# Mutating a minibinder against a DUF5615 domain-containing protein

An arginine projected from a strand of the target, a DUF5615 domain-containing protein, offering a binder both a charged tip and a long stem to lie against. A 73-residue minibinder faced this site with two helices. All effects described here were judged at the interfaces of computer-predicted structures, and neither structures nor outcomes were measured.

Target sequence: MKKSNSSRNPKNPASLLSDECVPEIVNKFLENNNITVYRPAGLELTSQPDEIVFEKANQLKLPIITLDIRFVGQIYREKSYINGLILLRYKGKVTNNLLLSIKKFLEETALDQIQNCIVVIDEVKYRISKKNF

Starting binder: QLSKYNLETLADVIAEMFQLTDKVYPKLDVDNPKDRAVYDQLSDFMDELQDTDDLEKMKRIFKETVEYIESIQ

Computed backbone of the complex, before any changes:
Amino acid sequence: MKKSNSSRNPKNPASLLSDECVPEIVNKFLENNNITVYRPAGLELTSQPDEIVFEKANQLKLPIITLDIRFVGQIYREKSYINGLILLRYKGKVTNNLLLSIKKFLEETALDQIQNCIVVIDEVKYRISKKNF
Amino acid sequence: QLSKYNLETLADVIAEMFQLTDKVYPKLDVDNPKDRAVYDQLSDFMDELQDTDDLEKMKRIFKETVEYIESIQ
Repeated sequence: MKKSNSSRNPKNPASLLSDECVPEIVNKFLENNNITVYRPAGLELTSQPDEIVFEKANQLKLPIITLDIRFVGQIYREKSYINGLILLRYKGKVTNNLLLSIKKFLEETALDQIQNCIVVIDEVKYRISKKNF
Repeated sequence: QLSKYNLETLADVIAEMFQLTDKVYPKLDVDNPKDRAVYDQLSDFMDELQDTDDLEKMKRIFKETVEYIESIQ
């Protein structure tokens, strides 16, 4: 029987940086699930190189959610970005199945537990790939 | 031939792998057992790629993924 609400540390609210191309319906869905979503414009990251985006996310200890597979390559190639990367892959528009896959991920995994991970979420399931540092 | 791919670094191979598999996923009907088997096989290739840091081995895994995808088209 669980009596503690400490599965997420209340002093460190679950937060992430949303890439420019992430649809607002996803951002709102995340917010409805108690995730604080930082948007690039609010952090002066619009049109900045991936390296600068990674540096800012690292300073703020934020996972990044994105549609851009180039972030995956950057994580492996250049930087010890350690807060986590969530790659959404879906066909066409955001569907209930994608949102259900995202919700299943959020219910099963805390955002402060995806450090050094690349999470791939599509309409079928989510998958977490751990980076070794 | 792999000459059209940028496979110079581990990160490049990983990036090419994700791009390659993203071109396959939209064609799969996941309620179809044969398509789901393809989905699972691509996941297995990605896991193999994740489990090694040998550039030549990663290139071979990428090559096998390309050949697999070509064989099912």

The arginine, Arg127, met the binder's second helix, while the first helix lay against target Ile69, Val72, Tyr76 and Arg89. Each trial mutated the baseline, the best design up to that point.

## Trial 1: isoleucine 14 to lysine

Ile14, in the binder's first helix, rested against target Val72 and Tyr76. With lysine, predicted binding was much stronger, and the mutation entered the baseline.

Lys14 kept only the Tyr76 contact, and the binder shifted: its Ala15 and Phe18 reached Tyr76, while its Asp22 lost a salt bridge to target Arg89. Lysine can lay its stem along a ring while keeping its charge exposed, which may have favored the new placement.

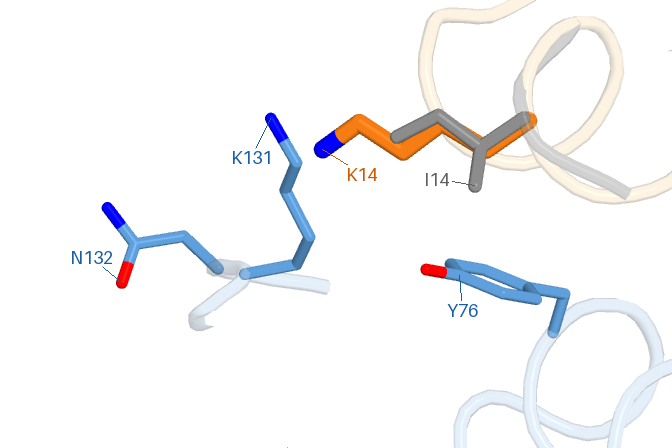
Isoleucine 14 (gray) to lysine (orange), with target Tyr76, Lys131 and Asn132 in blue and the old binder superposed on the new pose. Each close-up shows one of several predicted models, with close polar atoms joined by dashes; some don't hold up in repeat predictions, and the text doesn't count them.

## Trial 2: tyrosine 39 to tryptophan

Tyr39, in the second helix, touched target Asp122 and Val124 and hydrogen-bonded to the aspartate. Tryptophan was predicted to be highly deleterious and was discarded. No reliable binding pose emerged, perhaps because the larger ring could not reproduce the hydroxyl's bond.

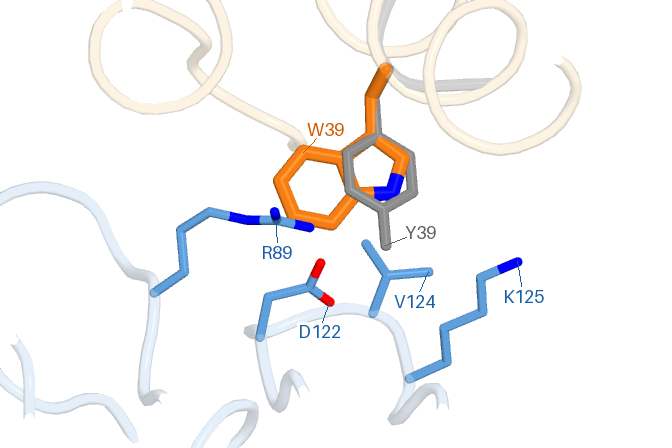
Tyrosine 39 to tryptophan, overlaid on the earlier pose beside target Arg89, Asp122, Val124 and Lys125.

## Trial 3: aspartate 47 to serine

Further along that helix, Asp47 formed a salt bridge with target Arg127. Serine was expected to reduce affinity sharply, so the baseline stood. The variant could not be placed with confidence; a short, neutral side chain probably could not replace the charge pair.

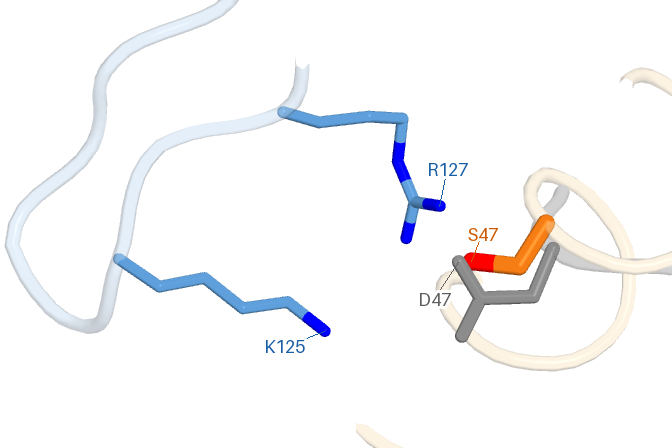
Aspartate 47 to serine, overlaid on the earlier pose beside target Lys125 and Arg127.

## Trial 4: glutamine 50 to asparagine

Gln50 of the second helix lay against target Arg127 and hydrogen-bonded to Ser129 and the Ile128 backbone. Predicted binding was weaker with asparagine, and glutamine stayed. Of those contacts, only the Ser129 bond survived, suggesting that an amide one carbon shorter lacked the necessary reach.

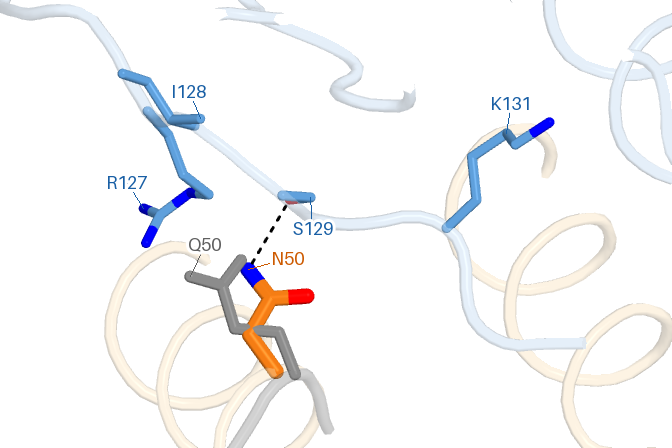
Glutamine 50 to asparagine, with target Arg127, Ile128, Ser129 and Lys131.

## Trial 5: aspartate 22 to valine

Asp22, in the first helix, leaned on target Ile69. Valine greatly weakened predicted binding and was rejected. Without a dependable pose, contacts could not explain the loss, although branching close to the backbone may have suited this helical position poorly.

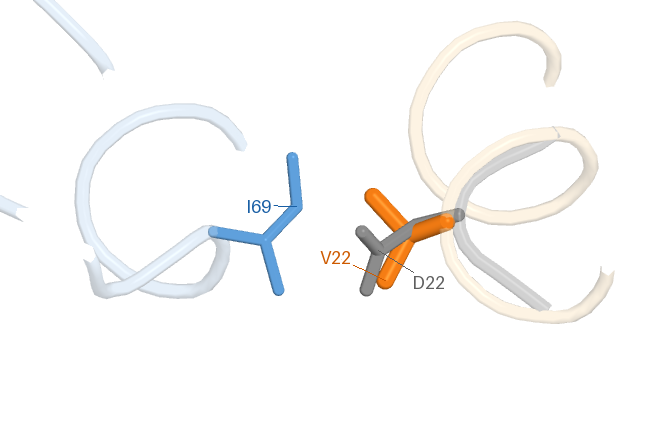
Aspartate 22 to valine, overlaid on the earlier pose beside target Ile69.

## Trial 6: tyrosine 39 to valine

Binder Tyr39 still bridged target Asp122 and Val124. Valine was predicted to be deleterious, leaving the baseline unchanged. The binder adopted a different pose, with Val39 against target Tyr76 and Arg77. As with tryptophan, losing the hydroxyl-bearing ring may have loosened the hold on the Asp122 loop.

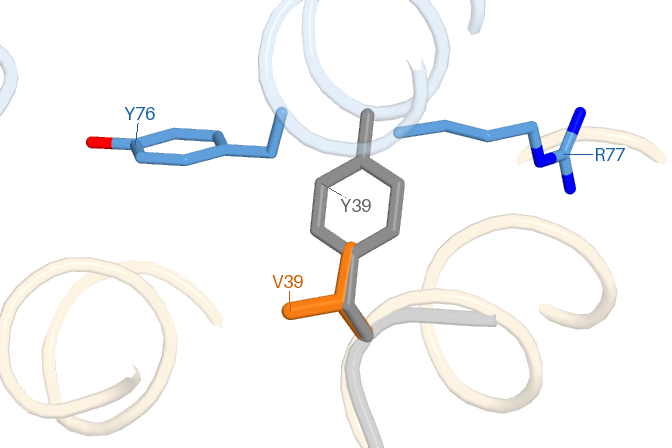
Tyrosine 39 to valine, with target Tyr76 and Arg77 and the old binder superposed on the new pose.

## Trial 7: serine 43 to methionine

Ser43, in the second helix, hydrogen-bonded to target Lys125 and Arg127. The mutation was expected to reduce affinity and was dropped.

Met43 lay against Arg127 without those bonds, and binder Gln50 lost its contacts with Arg127 and Ile128. Gains elsewhere, including a salt bridge from binder Asp22 to target Arg89, apparently did not make up for the disrupted polar network.

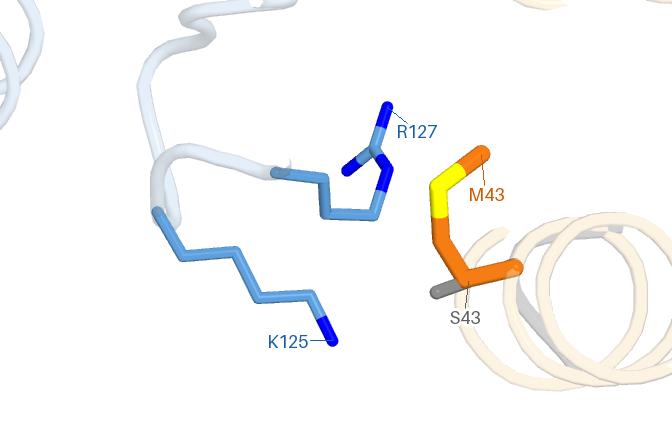
Serine 43 to methionine, with target Lys125 and Arg127.

## Trial 8: proline 26 to glutamine

Pro26, near the end of the first helix, only grazed target Lys91. Glutamine was predicted to be beneficial and was carried forward.

The backbones of binder Gln26 and Leu28 now hydrogen-bonded to Lys91, replacing a bond from Lys27, and binder Asp53 bonded to target Asn132. Removing proline's constraining ring plausibly let the helix end adjust.

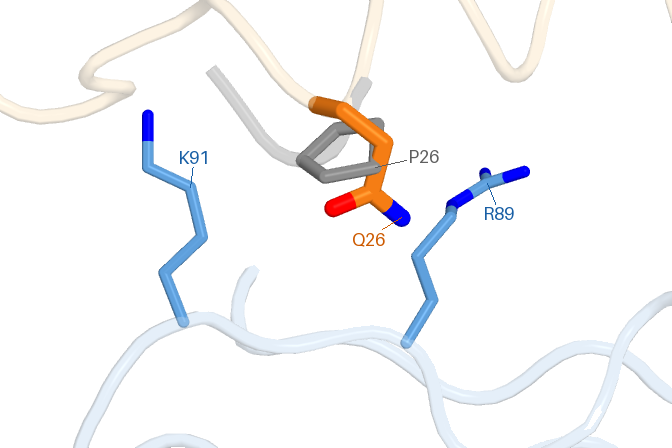
Proline 26 to glutamine, with target Arg89 and Lys91.

## Trial 9: leucine 10 to glutamine, lysine 14 to arginine, glutamine 50 to glutamate

In the first helix, Leu10 brushed target Asn132, while Lys14 touched Tyr76 and bonded to Asn132 and the Lys130 backbone. Binder Gln50 engaged target Arg127 through Ser129. Together, the mutations made predicted binding much weaker, and none was kept.

The pose shifted, none of the new residues held a steady contact, and the backbone bonds to target Lys91 vanished. The loss could not be assigned to any single mutation.

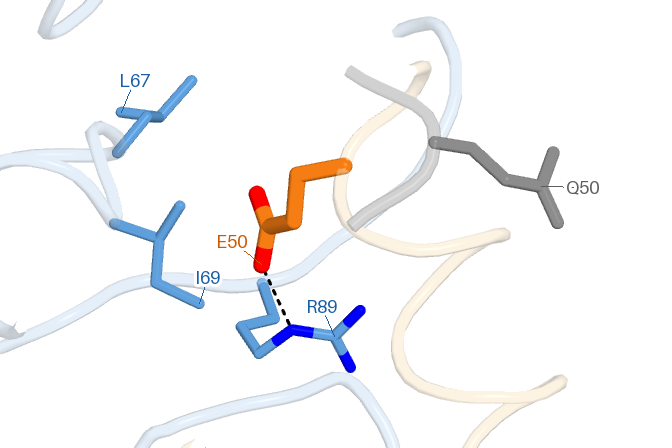
Glutamine 50 to glutamate, with target Leu67, Ile69 and Arg89 and the old binder superposed on the new pose.

## Trial 10: tyrosine 25 to isoleucine, arginine 36 to leucine, methionine 46 to alanine

Tyr25 of the first helix rested on target Arg89; Arg36 and Met46 of the second met target Val124 and Arg127, respectively. This combination was predicted to be strongly deleterious and was set aside. It gave no trustworthy pose. Smaller side chains may have removed useful packing, but their separate effects were unknown.

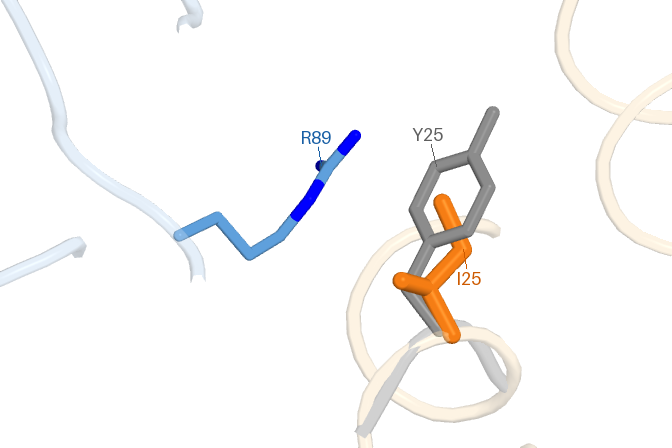
Tyrosine 25 to isoleucine, overlaid on the earlier pose beside target Arg89.

## Trial 11: alanine 11 to asparagine, phenylalanine 18 to histidine, aspartate 22 to histidine

Along the first helix, Ala11 touched target Tyr76, Phe18 touched Val72 and Tyr76, and Asp22 touched Ile69. The trio was expected to enhance affinity and joined the baseline.

Each position kept those partners. Asn11 added contact with target Asn132 and a bond to its backbone, His18 hydrogen-bonded to Tyr76, and His22 reached target Arg89, although binder Gln26 lost its bond to Lys91. Adding polar contacts while preserving packing probably helped, but no mutation was tested alone.

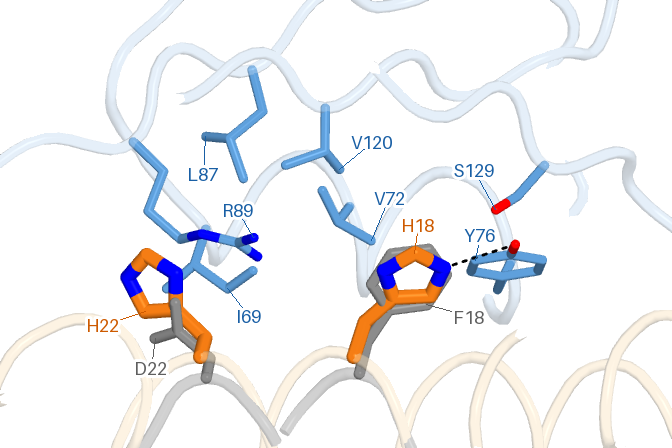
Phenylalanine 18 and aspartate 22 to histidine, with target residues including Ile69, Val72, Tyr76 and Arg89.

## Trial 12: asparagine 11 to glutamine

The binder's new Asn11 sat against target Tyr76 and Asn132, bonding to the latter's backbone. Predicted binding was far weaker with glutamine, so asparagine remained. No convincing pose was found; the extra carbon may have carried the amide past its partner.

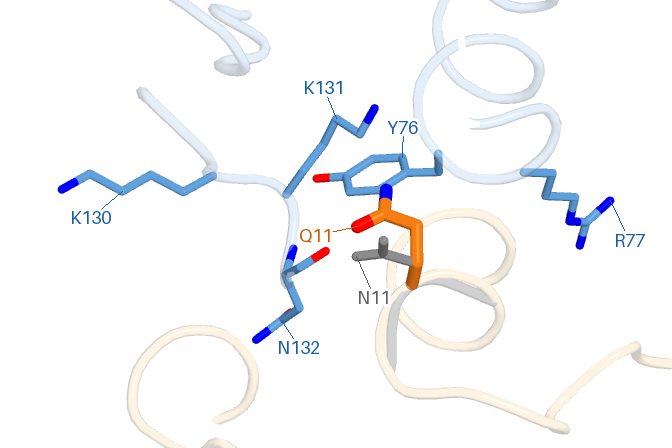
Asparagine 11 to glutamine, overlaid on the earlier pose near target Tyr76, Arg77 and Lys130 through Asn132.

## Trial 13: glutamine 26 to methionine

Binder Gln26 now made only glancing contact with target Arg89 and Lys91. Methionine strengthened predicted binding and was adopted. It settled against target Tyr90 and Lys91, where a flexible, nonpolar chain likely suited the aromatic residue and the lysine's stem.

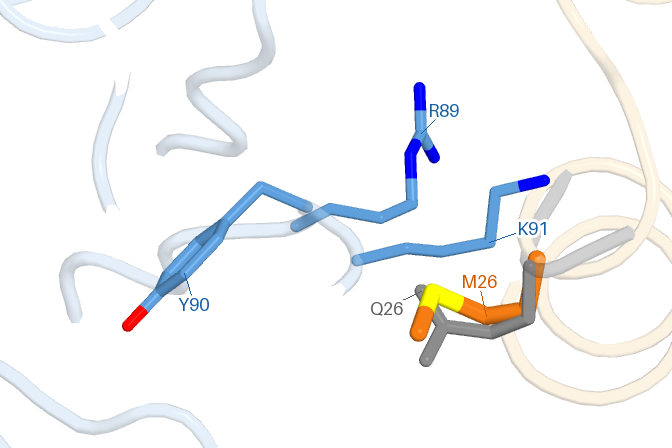
Glutamine 26 to methionine, with target Arg89, Tyr90 and Lys91.

## Trial 14: arginine 36 to lysine

Binder Arg36 scarcely reached target Val124. Lysine was predicted to be about neutral, and the baseline kept arginine. The contact remained marginal, consistent with a like-charged exchange at the interface's edge.

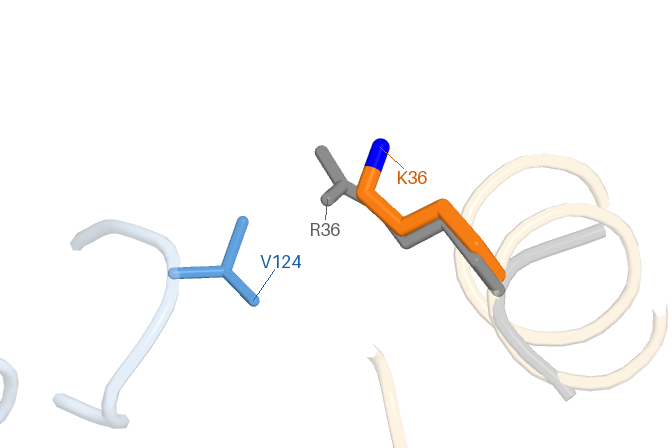
Arginine 36 to lysine, with target Val124.

## Trial 15: asparagine 11 to glutamine

In the Met26 baseline, Asn11 touched target Tyr76 and Asn132 and bonded to both backbones. Glutamine was again expected to reduce affinity greatly and was rejected. The pose was once more uncertain, supporting the inference that side-chain length mattered here.

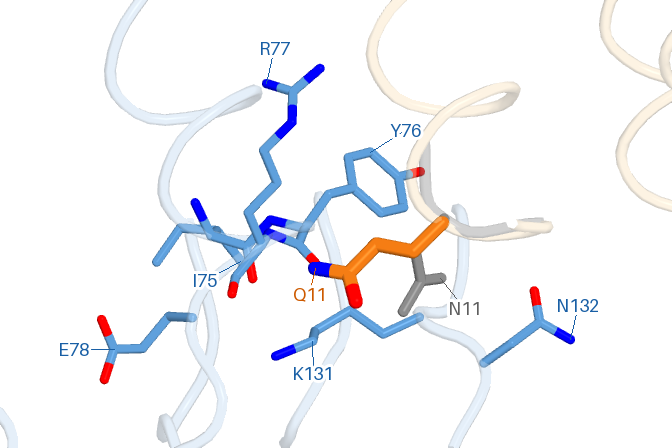
Asparagine 11 to glutamine, overlaid on the earlier pose near target Ile75 through Glu78, Lys131 and Asn132.

## Trial 16: aspartate 47 to arginine

Binder Asp47 still paired with target Arg127. Reversing its charge was predicted to be severely deleterious, and aspartate stayed. The variant had no reliable pose. Like serine, arginine could not form the salt bridge, and it probably added repulsion.

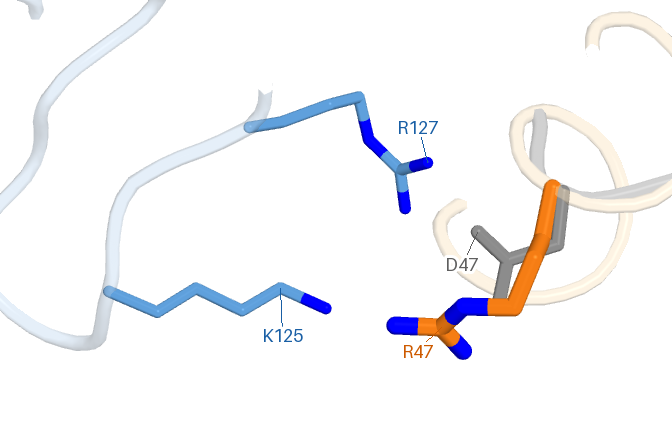
Aspartate 47 to arginine, overlaid on the earlier pose beside target Lys125 and Arg127.

## The final design and what the predictions favored

The best design came from trial 13. It differed from the start by Asn11, Lys14, His18, His22 and Met26, and its predicted binding was much stronger, with a confidently modelled interface.

Final binder: QLSKYNLETLNDVKAEMHQLTHKVYMKLDVDNPKDRAVYDQLSDFMDELQDTDDLEKMKRIFKETVEYIESIQ

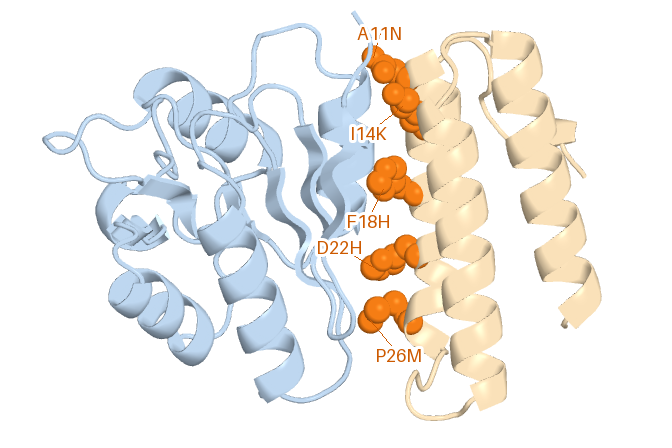
The final complex, with the target pale blue, the binder pale orange and side chains that differ from the start as orange spheres.

On the first helix, the predictions favored side chains that combined packing with hydrogen bonding: Asn11, Lys14 and His18 around target Tyr76. His22 spanned target Ile69 and Arg89, though both histidines were supported only as part of a group. Flexible, nonpolar Met26 suited target Tyr90 and Lys91.

On the second helix, they favored Tyr39 against target Asp122, and small, polar Ser43, acidic Asp47 and the long amide of Gln50 around target Arg127. Position 36 accepted either arginine or lysine.

The predictions argued against lengthening Asn11, shortening Gln50, placing valine at 22, exchanging Tyr39 for tryptophan or valine, adding nonpolar bulk at 43, or removing the negative charge at 47.